Substitutions in a minibinder against a surface-adhesin protein E-like domain

The starting design was a helical, 70-residue minibinder modelled against a surface-adhesin protein E-like domain-containing protein from a Betaproteobacteria bacterium. None of these binders was made or tested; all structures and binding effects were predicted.

Target sequence: MKKLCALALLLTVHGAQADWVALAEQNGATFYIDLQTVTGSGELRQVWEMMDMPQPDAEGVRSVRFQMEYDCKGKRSRGLEMLAFADSMSAGKELARLGEDPEGWEDIESGSLYDKRLRAACGK

Starting binder: MNKKALKGYLFIVKSLLGVELPEPAIKALKDPDYREAFKKEFVKKWIENTGESEERAEKKFDKLMKLLEQ

A model of the two together, with the target as the first chain:
């Protein structure tokens, strides 16, 4: 095997890694945010979040990874993408993939769980 | 069809509220009395687990009903 092939494999292993931070636990589900995925400029931030359960639901879904967009000044959120997985922590078979939530922007109520998520994504 | 959207939303509902909707429960929601009782419990749990207003919780219930009608 040529040394160049081995080096190329090492470079692909050094790609970005998820850094899931637990934000909340409810009904056995753990809610995570990956602050390393925070991007955007001005008042807008995009971030990946995840819901993980100890067992699959009735449809076989055990975790969901989703991208949110937050308006940090306007205190609004919208869903950009959602992926459902058969195993914990976005592992296993992808069972569903959804694009942008058709509801669009929704106001965030102060003190809600969504306000906590906004503060994490916006660095407040 | 909207089966994938419903699947994703049902997972969110279970994660937030601890409520599952297997097929027999979905069929039972066609009964107005059962639907009203379920709505009251859904809204109560939504407020308790998210800290959102009743108005917002009712919108989330309406979203579920719309997805189930597809």
């Amino acid at each position: 095997m040529k040394k160049l092939c081995a080096l190329a494999l090492l470079l692909t292993v050094h790609g970005a890694q998820a850094d899931w931070v637990a934000l909340a636990e409810q009904n056995g589900a753990t809610f995570y945010i990956d602050l390393q995925t925070v991007t955007g400029s001005g008042e807008l931030r995009q971030v990946w979040e995840m819901m993980d359960m100890p067992q699959p639901d009735a449809e076989g879904v055990r975790s969901v990874r989703f991208q949110m967009e937050y308006d940090c000044k306007g205190k609004r959120s919208r869903g950009l993408e959602m992926l459902a997985f058969a195993d914990s922590m976005s592992a296993g078979k992808e069972l569903a993939r959804l694009g942008e939530d058709p509801e669009g922007w929704e106001d965030i109520e102060s003190g809600s769980l969504y306000d906590k998520r906004l503060r994490a994504a916006c660095g407040k | 069809m909207n089966k994938k959207a419903l699947k994703g939303y049902l997972f969110i509902v279970k994660s937030l509220l601890g409520v599952e909707l297997p097929e027999p429960a979905i069929k039972a929601l066609k009964d107005p009395d059962y639907r009203e009782a379920f709505k009251k419990e859904f809204v109560k749990k939504w407020i308790e687990n998210t800290g959102e207003s009743e108005e917002r919780a009712e919108k989330k219930f309406d979203k579920l009903m719309k997805l189930l009608e597809q």

The binder's first helix lay across the target's strands, with Phe11, Ile12 and Leu16 on a hydrophobic patch that included target Phe31, Met51 and Val64. The end of its third helix met target Leu113 and Tyr114, and its fourth helix faced an acidic target loop. Each step was compared with the incumbent, the best design so far.

The first step changed lysine 14 to leucine, at a first-helix position touching target Met53 and Asp57. It seemed to leave predicted affinity lower, and was dropped. Leucine found no lasting contact and the binder shifted, perhaps because it no longer offered Asp57 a positive charge.

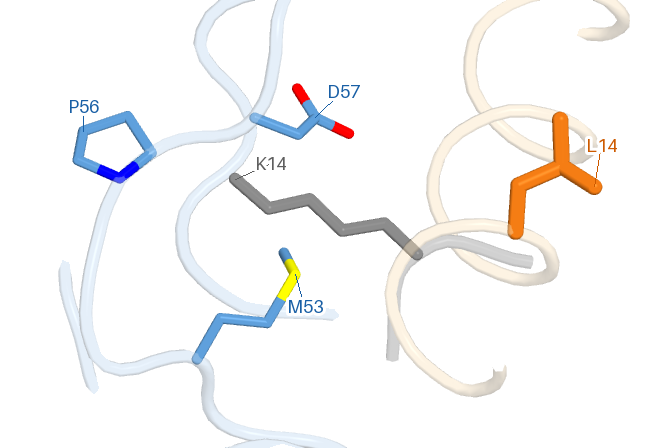
Lysine 14 (gray) to leucine (orange), with target Met53, Pro56 and Asp57 in blue. Only one of the repeated predictions is pictured each time, with dashes for its possible hydrogen bonds; the text goes by what most predictions agree on, which may be fewer bonds.

Next came lysine 63 to histidine, in the fourth helix, where lysine formed a salt bridge with target Asp101 and touched Glu103. Computed affinity held steady, and lysine stayed. Histidine hydrogen-bonded to Glu103, which may have offset the lost bridge.

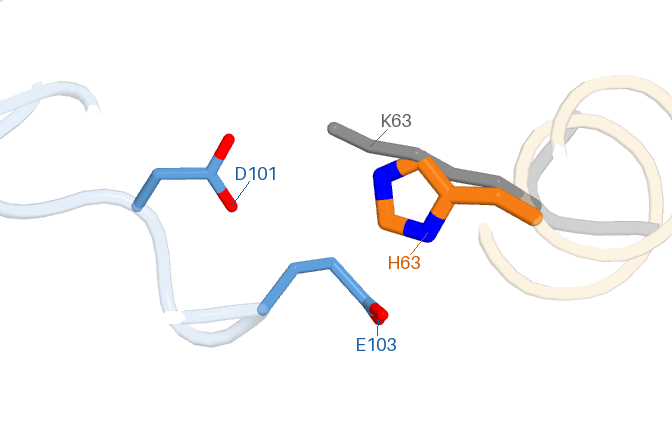
Lysine 63 to histidine, with target Asp101 and Glu103.

Threonine 50 to valine altered a third-helix residue that rested against target Tyr114 and shared a backbone hydrogen bond with Leu113. The substitution was expected to strengthen the complex, and joined the incumbent. Both contacts persisted, so exchanging a hydroxyl for a methyl probably suited the aromatic neighbor without adding much bulk.

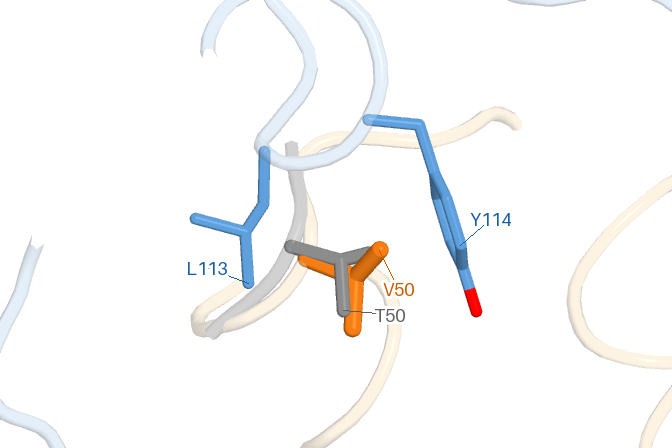
Threonine 50 to valine, with target Leu113 and Tyr114.

Binding was then evaluated for alanine 5 to aspartate, where the first helix touched target Leu98. It hurt predicted binding badly and was set aside. No reliable placement emerged; in this sequence, a charge beside leucine may have gone uncompensated.

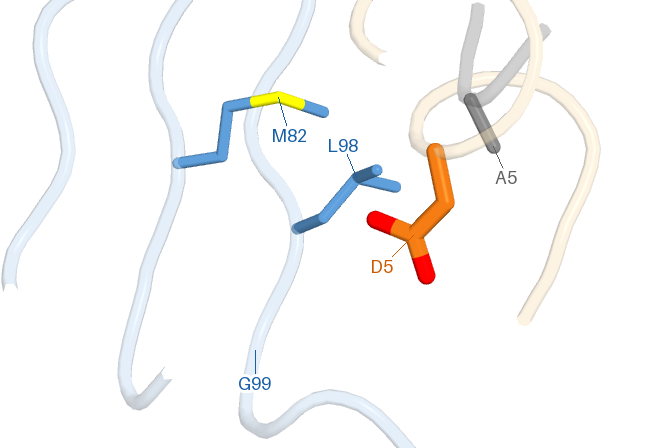
Alanine 5 to aspartate, overlaid on the earlier pose, with target Met82, Leu98 and Gly99.

Asparagine 49 to histidine replaced a third-helix residue whose backbone hydrogen-bonded to target Gln26. This appeared to leave modelled affinity far lower, and the incumbent stood. The variant could not be placed with confidence, so contacts offered no explanation.

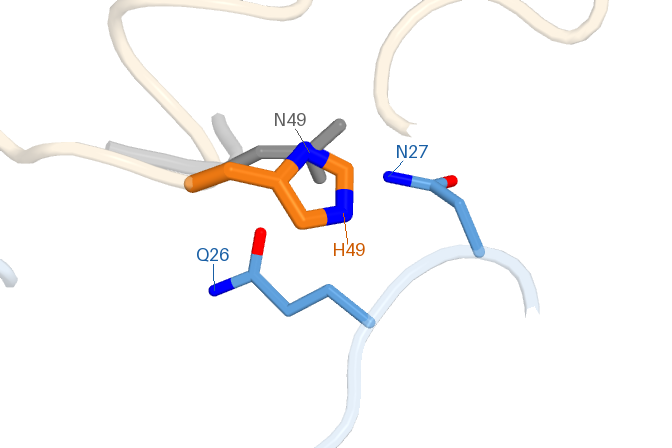
Asparagine 49 to histidine, overlaid on the earlier pose, with target Gln26 and Asn27.

Glycine 8 to alanine added a methyl where the first helix grazed target Met82. Predicted affinity went up, and the substitution was kept. Alanine brushed target Val64, Met82, Ala84 and Leu98; it may have filled a small gap while steadying the helix, as alanine generally does better than glycine.

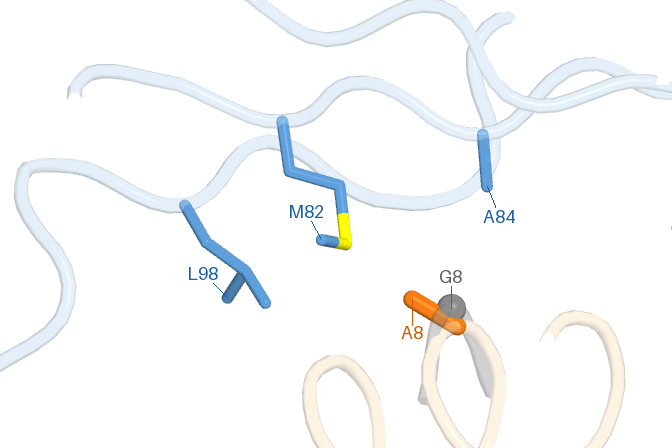
Glycine 8 to alanine, with target Met82, Ala84 and Leu98.

One step combined methionine 1 to tryptophan, alanine 5 to aspartate and asparagine 49 to alanine. The methionine had no stable partner, the alanine touched target Leu98, and the asparagine skimmed target Gln26 and Asn27. Together they were expected to strengthen the complex, and all three were carried forward.

Trp1 lay against target Leu98, Glu100, Asp101 and Pro102, hydrogen-bonding to the backbone of Gly99 and Glu100. The binder's Asp5 met target Ala96 through Leu98 and bonded to the Arg97 backbone, while its Ala49 made a backbone bond to target Gln26. Tryptophan may have anchored the helix so that aspartate found a partner, but no single substitution could be credited.

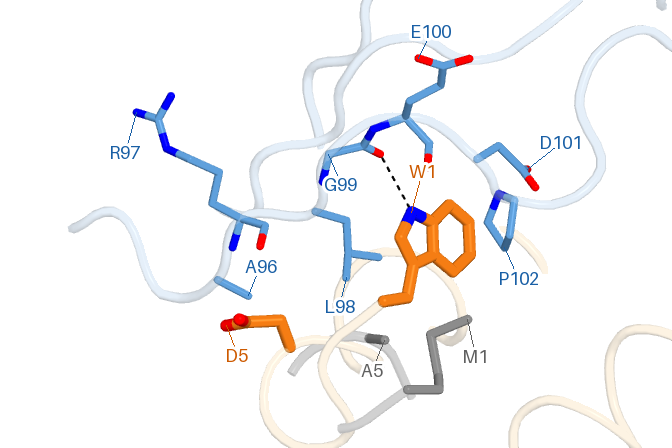
Methionine 1 to tryptophan and alanine 5 to aspartate, with target Ala96 through Pro102.

Glutamate 52 to tyrosine was evaluated at a loop position touching target Tyr114, near the like-charged Glu109. It greatly hurt computed binding and was discarded. Tyrosine hydrogen-bonded to target Glu106 but left Tyr114, and first-helix contacts with target Ala96 and Arg97 disappeared, suggesting that the ring disturbed the wider fit.

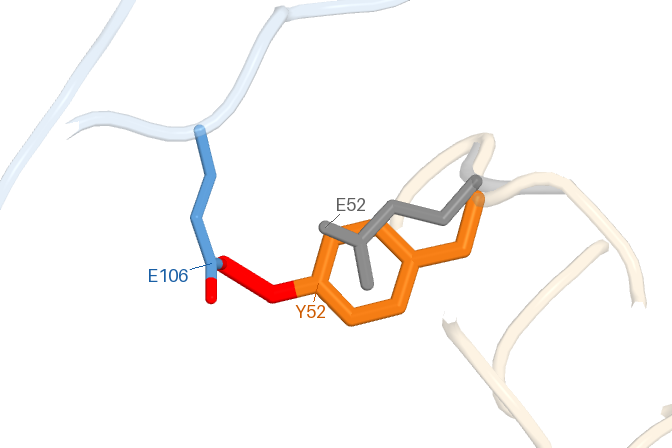
Glutamate 52 to tyrosine, with target Glu106 and the old binder overlaid on the new pose.

Lysine 60 to glutamate reversed a fourth-helix charge that had been paired with target Glu106. Predicted affinity seemed far lower, so lysine remained. Two acids now faced each other, and repulsion in place of a salt bridge was the likely cause.

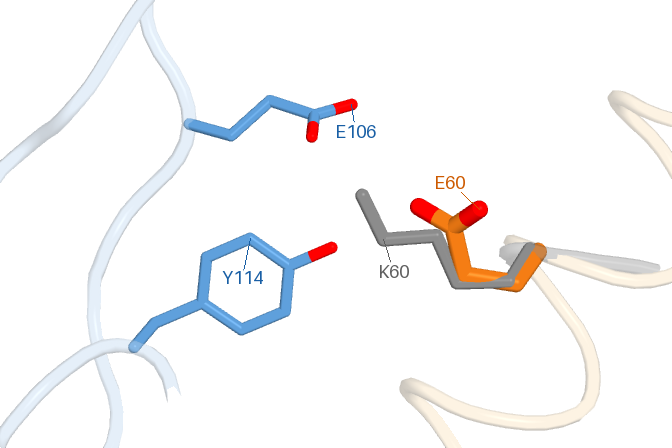
Lysine 60 to glutamate, with target Glu106 and Tyr114.

Serine 53 to tyrosine enlarged a loop residue that hydrogen-bonded to target Glu109 through both backbone and side chain. Modelled affinity fell sharply, and serine stayed. The binder shifted, with tyrosine against target Glu109 and Ser112 and bonded to the Ser110 backbone, apparently a poor exchange for serine's bonds.

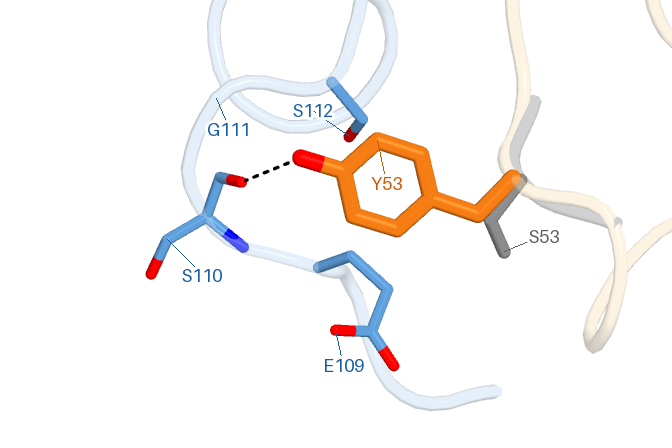
Serine 53 to tyrosine, with target Glu109 through Ser112 and the old binder overlaid on the new pose.

Glutamate 52 to aspartate shortened the side chain touching target Tyr114 while preserving its charge. It was expected to weaken the complex greatly and was rejected. No dependable pose emerged, though the two substitutions here suggested that glutamate's reach and shape mattered.

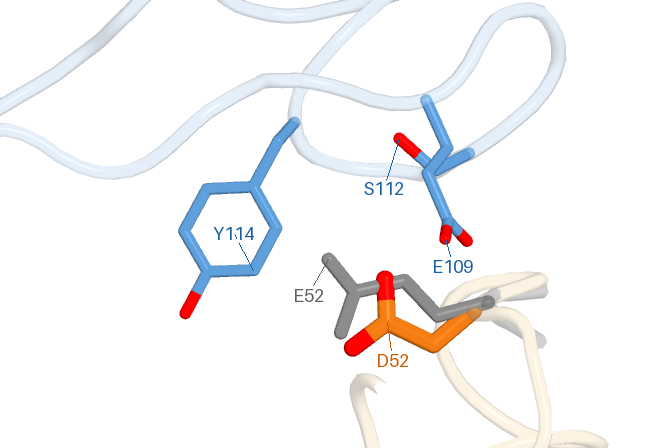
Glutamate 52 to aspartate, overlaid on the earlier pose, with target Glu109, Ser112 and Tyr114.

Arginine 56 to isoleucine was evaluated in the fourth helix, where arginine touched target Asp107 and hydrogen-bonded to its backbone. It severely hurt predicted binding and was dropped. Isoleucine leaned on target Glu109 instead; lacking both charge and a side-chain donor, it probably suited this acidic loop poorly.

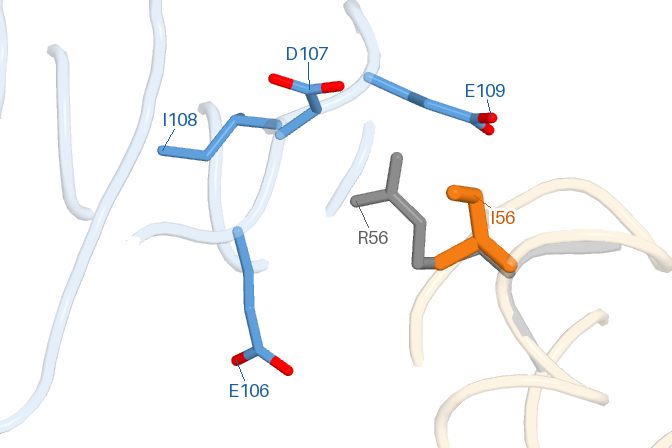
Arginine 56 to isoleucine, with target Glu106 through Glu109.

Leucine 6 to tryptophan enlarged a first-helix residue that only brushed target Leu98. It seemed to leave computed affinity about where it was, and the incumbent stood. Tryptophan made the same glancing contact, so its extra surface presumably went unused.

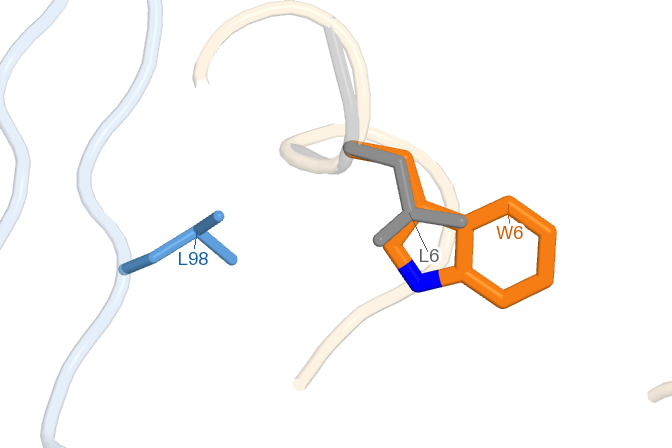
Leucine 6 to tryptophan, with target Leu98.

Aspartate 5 to leucine replaced the residue lying along target Ala96 through Leu98 and bonded to the Arg97 backbone. Predicted affinity dropped steeply, and aspartate was retained. Leucine merely grazed Leu98, and the binder's Trp1 lost its hydrogen bonds. Since aspartate had fared badly on its own, positions 1 and 5 plausibly supported each other.

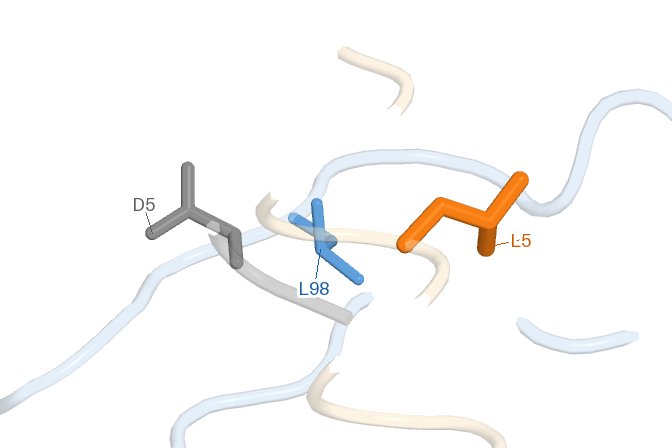
Aspartate 5 to leucine, with target Leu98 and the old binder overlaid on the new pose.

Valine 50 to tyrosine revisited the contact with target Leu113 and Tyr114. The complex was expected to be much weaker, so valine stayed. Tyrosine kept the backbone bond and pressed against both residues, but binder Asp5 and Lys7 lost contacts, as though bulk here had unsettled the first helix.

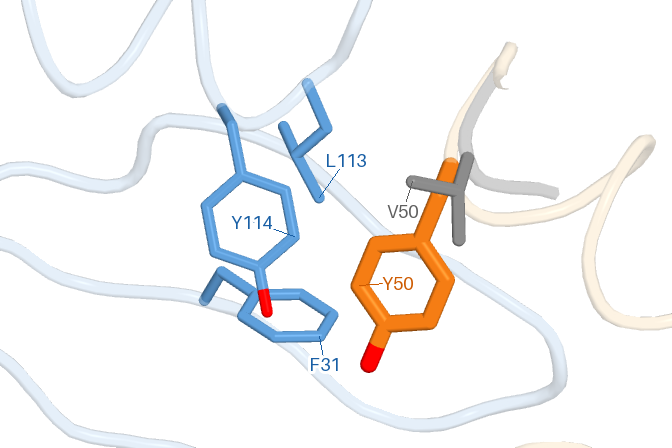
Valine 50 to tyrosine, with target Phe31, Leu113 and Tyr114.

Arginine 56 to lysine preserved the positive charge beside target Asp107. On evaluation it hurt modelled binding greatly and was discarded. Lysine still bonded to the Asp107 backbone but no longer nestled against that residue, and binder Trp1 lost its hydrogen bonds. Arginine's broad guanidinium group probably supplied more than charge.

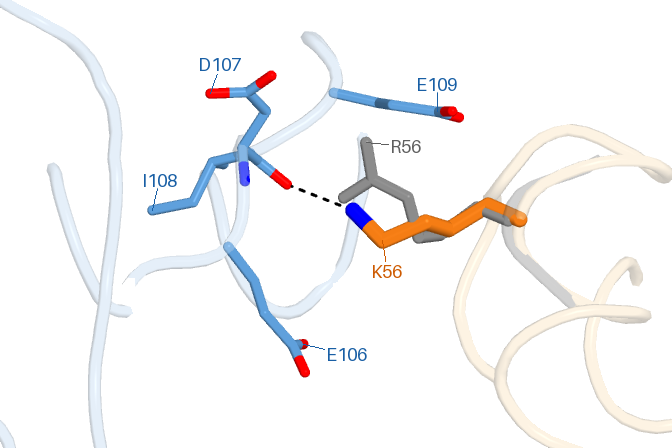
Arginine 56 to lysine, with target Glu106 through Glu109.

Leucine 16 to phenylalanine changed a first-helix residue touching target Phe31 and Met51, its backbone bonded to Asn27. Predicted affinity appeared essentially unchanged, and leucine remained. The ring kept Phe31 and traded Met51 for target Gln26 and Leu113, perhaps an even exchange.

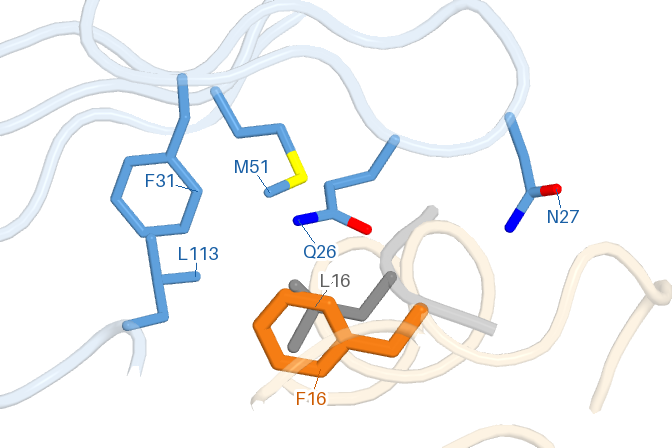
Leucine 16 to phenylalanine, with target Gln26, Asn27, Phe31, Met51 and Leu113.

Isoleucine 12 to tyrosine altered the first helix where it met target Met51, Val64 and Phe66. Computed affinity held about steady, and isoleucine stayed. Tyrosine exchanged Val64 for target Met82 and hydrogen-bonded to target Tyr114 and Arg117, possibly just repaying the cost of taking its hydroxyl out of water.

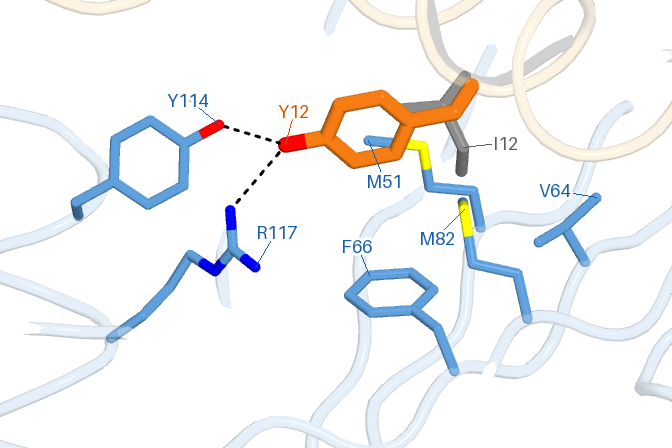
Isoleucine 12 to tyrosine, with target Met51, Phe66, Met82, Tyr114 and Arg117.

The best design carried methionine 1 to tryptophan, alanine 5 to aspartate, glycine 8 to alanine, asparagine 49 to alanine and threonine 50 to valine. It was predicted to bind far better than the start, with a confidently modelled interface.

Final binder: WNKKDLKAYLFIVKSLLGVELPEPAIKALKDPDYREAFKKEFVKKWIEAVGESEERAEKKFDKLMKLLEQ

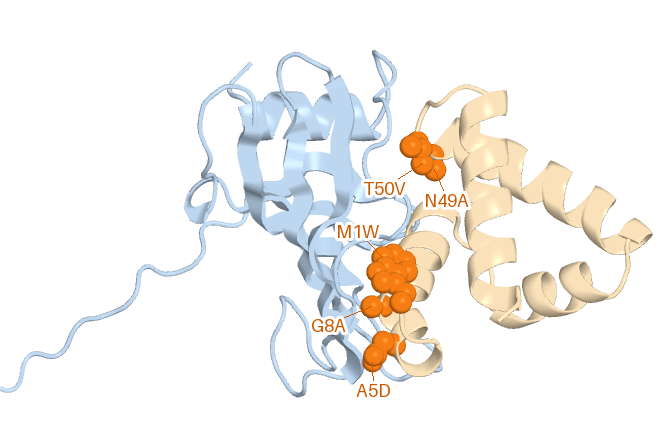
The final complex, with the target pale blue, the binder pale orange and the substituted side chains as orange spheres.

Overall, the predictions favored a hydrophobic first-helix face, built from binder Ala8, Phe11, Ile12 and Leu16, over the target's strands, with Lys14 beside target Asp57. They favored binder Trp1 and Asp5, introduced alongside Ala49, against the target stretch from Ala96 to Pro102. Near target Tyr114 and Glu109, they preferred a compact valine at binder position 50, glutamate at 52 and a small hydrogen-bonding serine at 53. Along the acidic loop they favored binder Arg56 and Lys60, with lysine or histidine at 63.

Aromatic replacements at binder positions 6, 12 and 16 brought no predicted gain. The predictions disfavored leucine at 5 or 14, histidine at 49, tyrosine at 50, 52 or 53, isoleucine at 56 and an acid at 60, and they penalized even charge-preserving substitutions at 52 and 56.